# Building a Helical Minibinder Against a Copper Amine Oxidase N-Terminal Domain

Target, a copper amine oxidase N-terminal domain-containing protein from a Tissierellia bacterium (possibly one domain of it): MGVKAQEREVKLLINGEYVETEGRPFLKDGRTLVPIRVISETLGYDVDWDENLVTVTISKWSDRYNSYQGLFVLNVDSKVVVSYDLEKVNKLFGRVNPSEEEVKNVMEESAKTSEIDVAPTVINGRTYVPVRVIAEAMGEKISWDNENWTVIINSNE

Starting binder, an 86-residue minibinder: MKKKKEKKEEKLIEKVKERMEEIKELKEKYKRLAKDEDTTEDEIKKLYQEIIRELIKLYILLRHIEDGEEFFFVFFKNFFDILELQ

No binding was measured for these notes: the structures and the effects described are all computed.

## The site

The target surface had three parts. One was a helical patch, with L92 and F93 on one stretch and E100, V103, K104 and M107 on another. Beside it lay strands carrying greasy and aromatic residues, among them W61, Y68, L71, V73 and Y84, along with T55, T57 and the acidic D48 and D50. Loops completed the site: N52 and L53 in one, G94 to S99 in another.

The starting binder met this surface mostly with its helix 2. There, I52 and I56 lay against L92 and F93, L55 against V103, and I60 against V73 and M107. Y59 sat over K104 and M107, R53 lay against W61, Y68 and F93, and H64 rested near V54 and T55. Y48 sat at the G94–S99 loop, where its side chain hydrogen-bonded to the target backbone. On helix 1, K15 and R19 formed salt bridges with D50 and D48. Helix 3 contributed F73 and F76, near K104 and E100.

Each variant below was made from the running best, which at first was the starting binder.

## 1. K77S

This edit replaced a lysine on helix 3 with serine, a shorter, uncharged residue. Predicted binding was unchanged, and the running best stayed as it was.

K77 had only a slight contact with the target's E100, and S77 had much the same. Although lysine and glutamate carry opposite charges, no salt bridge was modelled between them, so there was probably little to lose. Elsewhere, the binder's K15 gained a contact with L53.

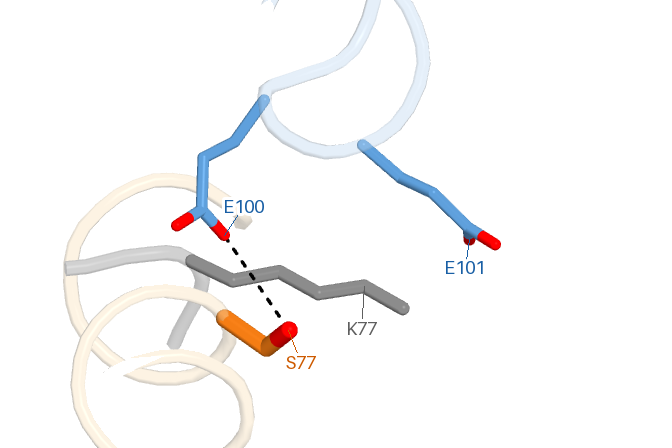
Close-up of K77S, with the old side chain in gray, the new one in orange and the target's E100 and E101 in blue. Dashes in these pictures mark polar contacts in a single prediction; the discussion ignores those that don't recur across predictions.

## 2. K15Q

On helix 1, K15 became glutamine, which is polar but uncharged. The variant was predicted to bind about as well as the running best, so the edit was not kept.

K15 had formed a salt bridge with the target's D50; Q15 formed a hydrogen bond to the same residue. Keeping a polar partner for D50 may have been enough to hold the prediction level. Other contacts shifted too. The binder's K27 gained a salt bridge with E100 and L55 reached E100, while Y48 lost its hydrogen bond to the backbone of N97, and K57 and H64 lost their contacts with D48 and V54.

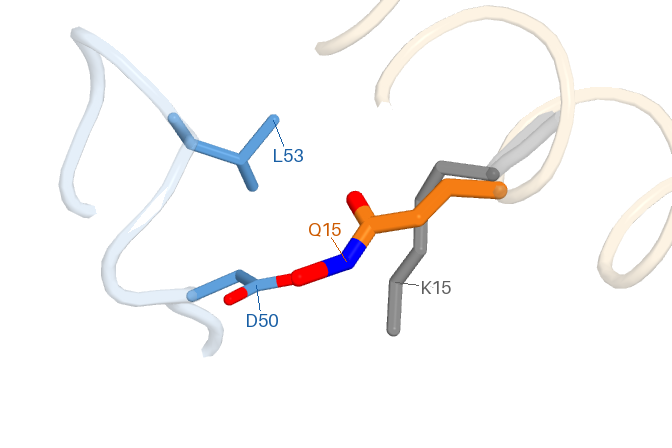
Close-up of K15Q, with the target's D50 and L53 drawn.

## 3. Y59F

Here a tyrosine in helix 2 lost its hydroxyl group and became phenylalanine. The variant was predicted to bind better, and it became the new running best.

Y59 had sat against the target's K104 and M107. F59 kept both and added V103, so the ring now touched three residues of the same target helix. A likely reason for the gain is that a fully nonpolar ring suits V103 and M107 better than one carrying a polar group.

The surroundings also changed. K27 gained a salt bridge with E100, and the side chain of K45 gained hydrogen bonds to the backbone of G94 and R95. Against that, Y48 lost its contact with V96 and its hydrogen bond to the backbone of N97, and Q49 lost W61. How much each of these shifts mattered cannot be separated from the edit itself.

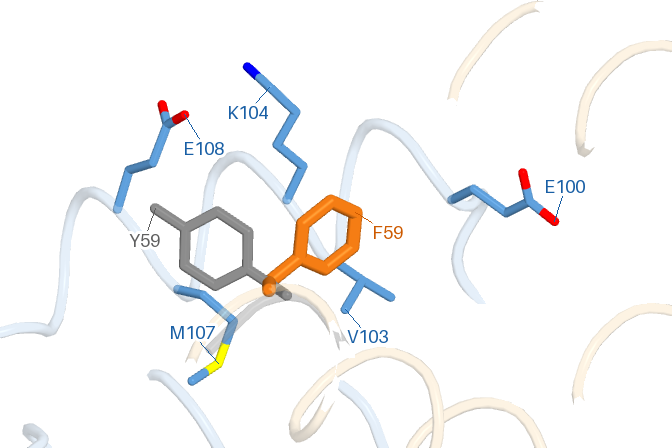
Close-up of Y59F, with the target's E100, V103, K104, M107 and E108 drawn.

## 4. H64I

The next edit, made on the Y59F background, turned a helix 2 histidine into isoleucine. Predicted affinity was higher, and this variant, carrying both F59 and I64, became the running best.

H64 had rested against V54 and T55. I64 instead touched L53, T55 and V73, two of them plainly greasy. The improvement plausibly came from swapping a polar ring for a nonpolar, branched side chain beside those residues. One small cost was that the binder's L61 lost its contact with L53.

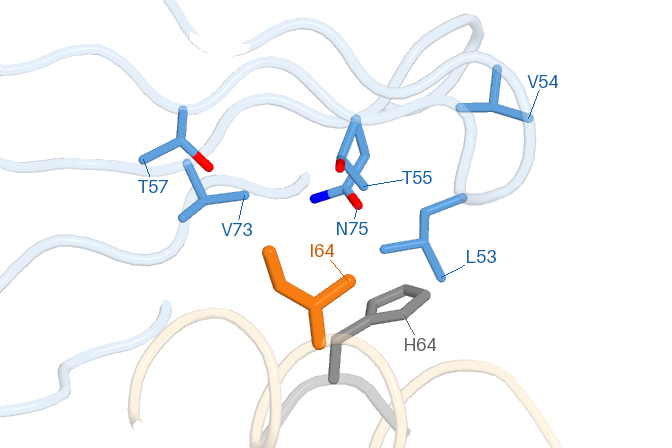
Close-up of H64I, with the target's L53, V54, T55, T57, V73 and N75 drawn.

## 5. K8R

Near the start of helix 1, K8 was exchanged for arginine. The edit left predicted binding unchanged and was not carried forward.

Both side chains made only a glancing contact with the target's N52. The charge was the same before and after, and neither residue had an acidic partner in the model, so a level result is no surprise.

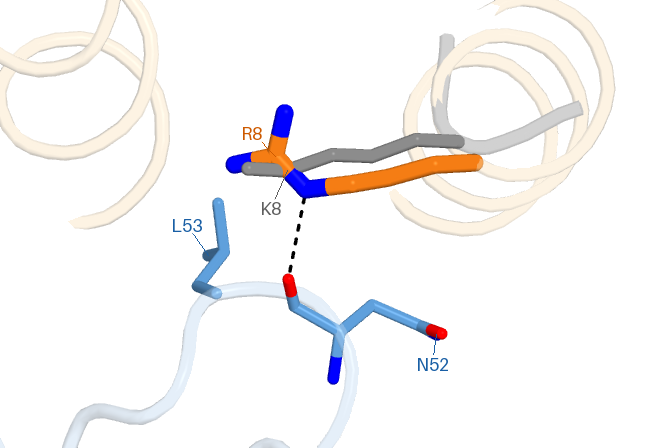
Close-up of K8R, with the target's N52 and L53 drawn.

## 6. L61H

This edit put histidine in place of a helix 2 leucine. It was predicted to bind worse, and the running best kept L61.

L61 had touched L53 only lightly. H61 formed a hydrogen bond to D50, but K15 lost its salt bridge with that same aspartate. Y48 lost its hydrogen bond to the backbone of P98, while gaining V96; Q49 gained N66 and I60 gained T57.

The contacts do not fully explain the drop. Losing the K15 salt bridge is a tempting answer, yet K15Q had also removed it, on the earlier background, without harm.

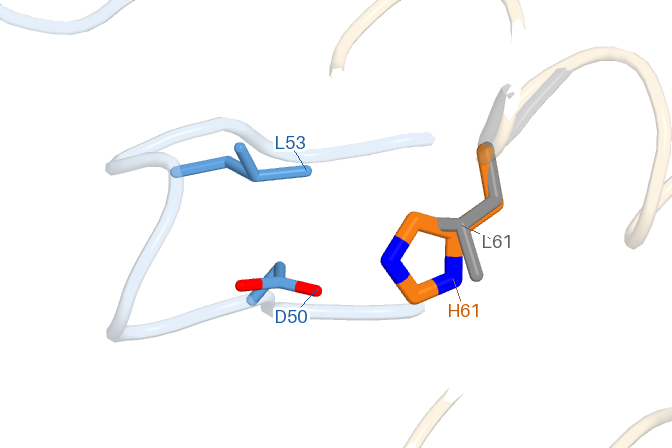
Close-up of L61H, with the target's D50 and L53 drawn.

## 7. L12Y

On helix 1, L12 became tyrosine, a larger side chain with an aromatic ring. Predicted affinity was about the same, and the edit was set aside.

L12 had lain against the target's L53. Y12 kept that contact and added the neighboring N52. The extra reach into this loop seems to have been worth little, perhaps because L53 was already covered.

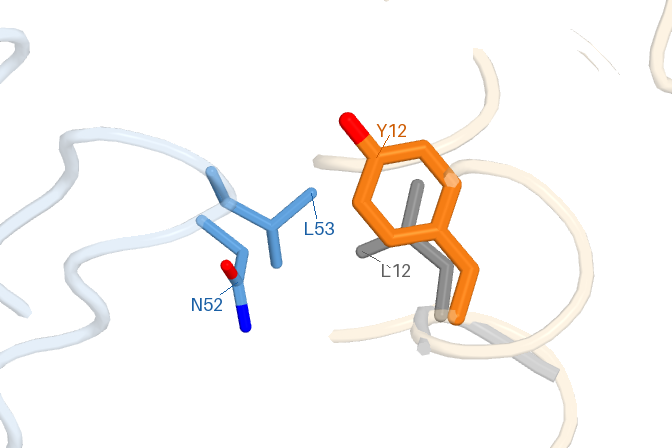
Close-up of L12Y, with the target's N52 and L53 drawn.

## 8. I64W

Position 64 was then changed again, from isoleucine to the much bulkier tryptophan. The variant was predicted to bind worse, so I64 stayed.

W64 gave up L53 and V73 and lay instead against V54, T55, N75, V80 and V82. That is a longer list of neighbors, but not a better prediction. Size is the likely problem: the wide ring system reached different residues, and contacts around it moved. L12 lost L53, R63 lost A111, and Y48 lost its hydrogen bond to the backbone of P98. K15, K57 and I60 gained contacts with L53, D48 and V73, apparently without making up the difference.

Taken with H64I, this suggests that position 64 favored a greasy side chain of moderate size, not simply the largest one.

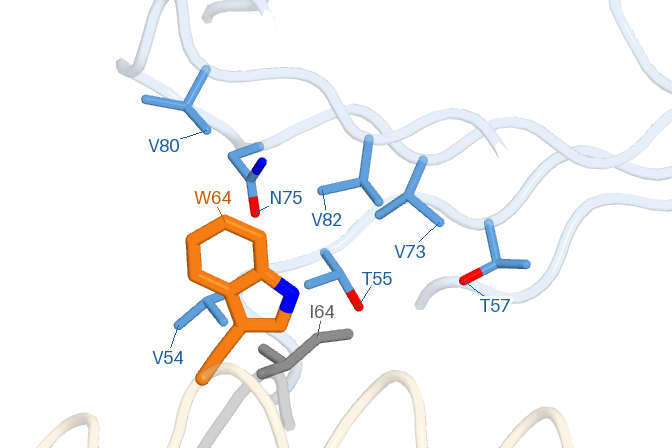
Close-up of I64W, with the target's V54, T55, T57, V73, N75, V80 and V82 drawn.

## 9. I60D

Isoleucine 60, in the middle of helix 2's contact surface, was replaced by aspartate. The edit was predicted to destabilize the complex strongly, and it was rejected.

I60 had been in contact with L71, Y84 and M107. D60 kept Y84 and hydrogen-bonded to both T57 and Y84, but lost L71 and M107. Nearby, R63 gained a hydrogen bond to Y84 and lost A111. The new hydrogen bonds evidently did not compensate, most likely because a negative charge is poorly suited to a spot lined by leucine and methionine.

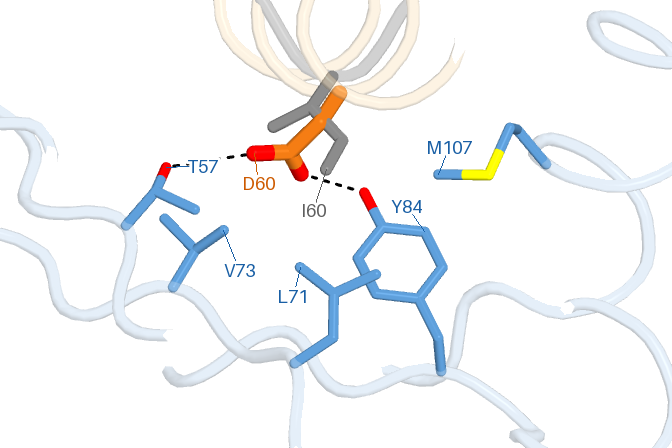
Close-up of I60D, with the target's T57, L71, V73, Y84 and M107 drawn.

## 10. K45F

At the beginning of helix 2, K45 became phenylalanine, trading a charged chain for an aromatic one. Predicted binding did not change, and K45 was retained.

The side chain of K45 had hydrogen-bonded to N97 and to the backbone of G94 and R95. F45 cannot form such side-chain hydrogen bonds, and it made only light contact with N66, F93 and G94. Their loss without a penalty suggests that these bonds contributed little to the prediction, or that the ring offset them.

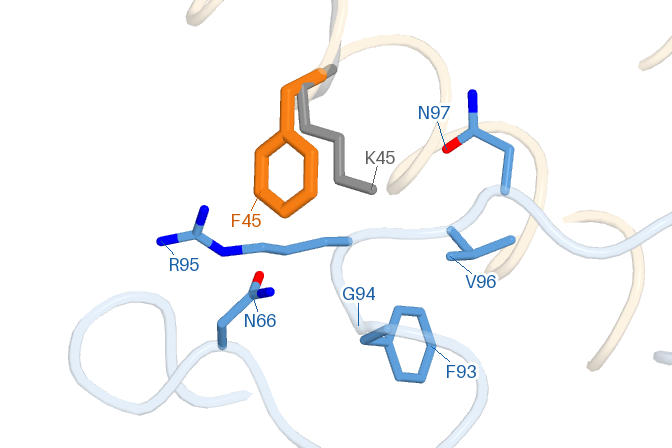
Close-up of K45F, with the target's N66, F93, G94, R95, V96 and N97 drawn.

## 11. K27A

This edit cut the helix 1 lysine at position 27 back to alanine. The variant was predicted to bind far worse, and it was not kept.

K27 had formed a salt bridge with the target's E100. A27 made no lasting contact, and the binder was modelled in a different pose, so the old and new interfaces cannot be compared residue by residue. Alanine is both small and uncharged, so this variant alone cannot say whether the loss of size or of charge mattered.

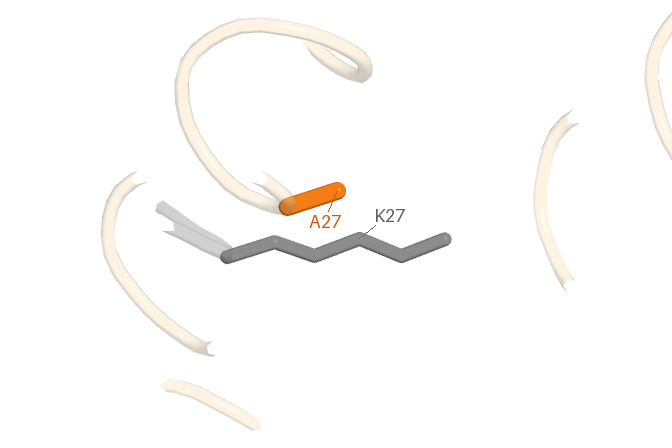
Close-up of K27A, with the old binder laid onto the new pose; no target residue is close enough to be drawn.

## 12. Q86N

The last residue of the binder, Q86, was shortened to asparagine. The variant was predicted to bind as well as the running best, which was left unaltered.

Neither side chain had a lasting contact with the target. The two are also chemically alike, so little change would be expected.

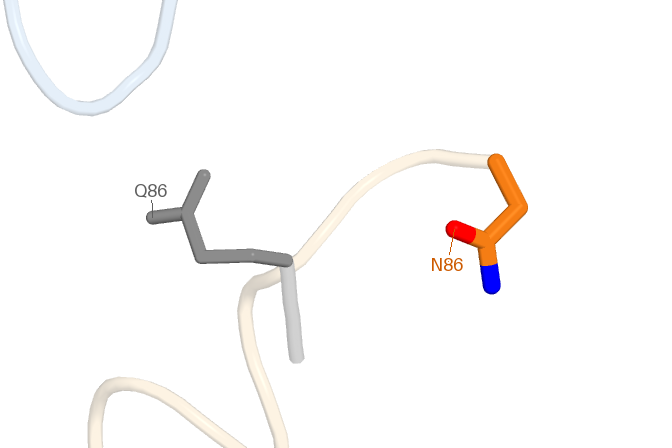
Close-up of Q86N, with the old binder laid onto the new pose; no target residue is close enough to be drawn.

## 13. L85V

One position earlier, at the end of helix 3, L85 became the slightly smaller valine. Predicted affinity held steady, and the edit was not adopted.

Like its neighbor, residue 85 made no lasting contact with the target before or after. A small trim to a greasy side chain away from the interface had nothing obvious to disturb.

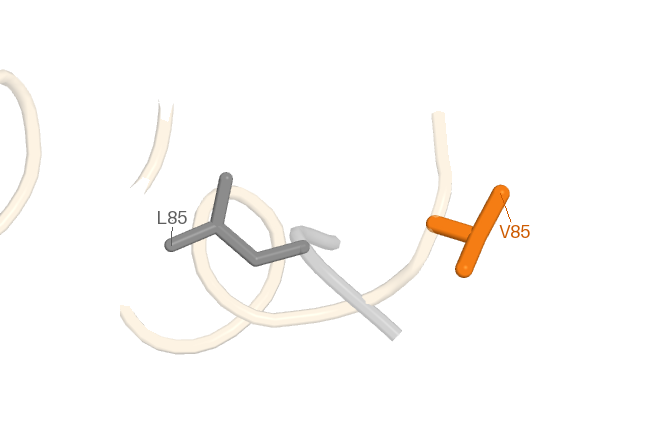
Close-up of L85V, with the old binder laid onto the new pose; no target residue is close enough to be drawn.

## 14. K27Y

Position 27 was revisited, this time with tyrosine replacing the lysine. Predicted binding was unchanged, and K27 remained in the running best.

The salt bridge with E100 was gone, and Y27 touched that residue only lightly. Yet the steep loss seen with K27A did not recur. The positive charge therefore does not look essential here; a side chain with some bulk may be enough, though two variants are thin evidence.

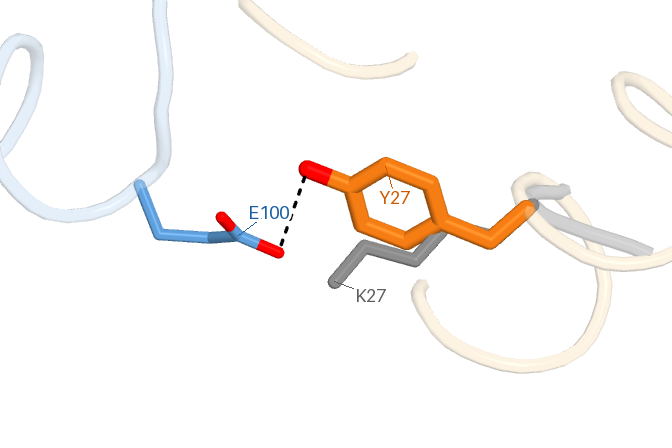
Close-up of K27Y, with the target's E100 drawn.

## 15. R53Y

In helix 2, R53 was exchanged for tyrosine. This variant was predicted to bind worse, and R53 was kept.

R53 had lain against three aromatic residues of the target, W61, Y68 and F93. Y53 kept only Y68. An aromatic side chain might seem a natural match for such a cluster, but the long, charged arginine covered more of it, which probably explains the result. Y48 also lost its hydrogen bond to the backbone of P98 while gaining V96.

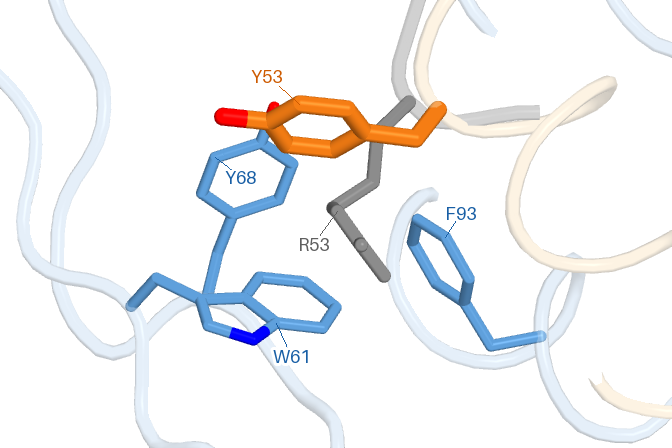
Close-up of R53Y, with the target's W61, Y68 and F93 drawn.

## The final design

The overall best was the variant reached at H64I, which differed from the starting binder by two edits, Y59F and H64I. It was predicted to bind far better than the start, with a confidently modelled interface.

Final binder: MKKKKEKKEEKLIEKVKERMEEIKELKEKYKRLAKDEDTTEDEIKKLYQEIIRELIKLFILLRIIEDGEEFFFVFFKNFFDILELQ

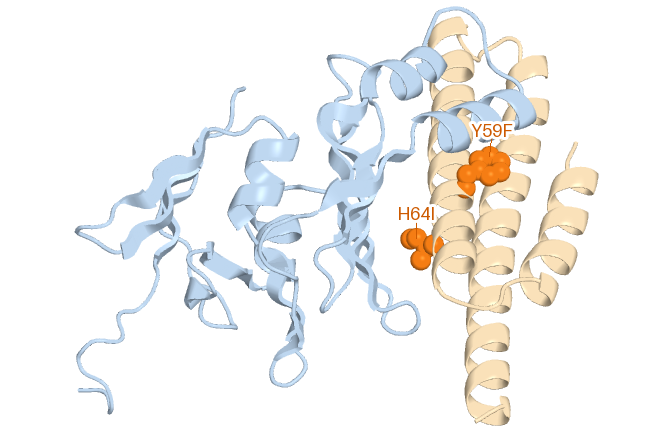
The whole final complex, with the target in pale blue, the binder in pale orange and the side chains that differ from the start as orange spheres.

## What this target wants from a binder

The predictions favor a binder whose helix 2 presents a mostly greasy face, with charged residues around it.

- At position 59, facing V103, K104 and M107, they favor phenylalanine over tyrosine.
- At position 64, near L53, T55 and V73, they favor isoleucine over both the polar histidine and the bulky tryptophan.
- Position 60, against L71, Y84 and M107, should stay nonpolar; aspartate there was costly.
- Position 53 is best served by arginine, which spans W61, Y68 and F93 more fully than tyrosine did.
- Position 61 did better with leucine than histidine, for reasons that remain unclear.

On helix 1, alanine at position 27 is to be avoided, while lysine and tyrosine were both tolerated. Near D50, position 15 accepted either lysine or glutamine. Positions 12 and 45 also accepted quite different side chains, so their contacts appear to be less demanding.

I52, L55 and I56 lie against the target's helical patch, and Y48 meets the G94–S99 loop. None of them was varied, so their importance is inferred from contacts alone.

Two habits are worth avoiding: placing a charge in the greasy center, and assuming that a larger side chain or an added hydrogen bond must help. W64, H61 and D60 all gained contacts of their own, and all were predicted to bind worse.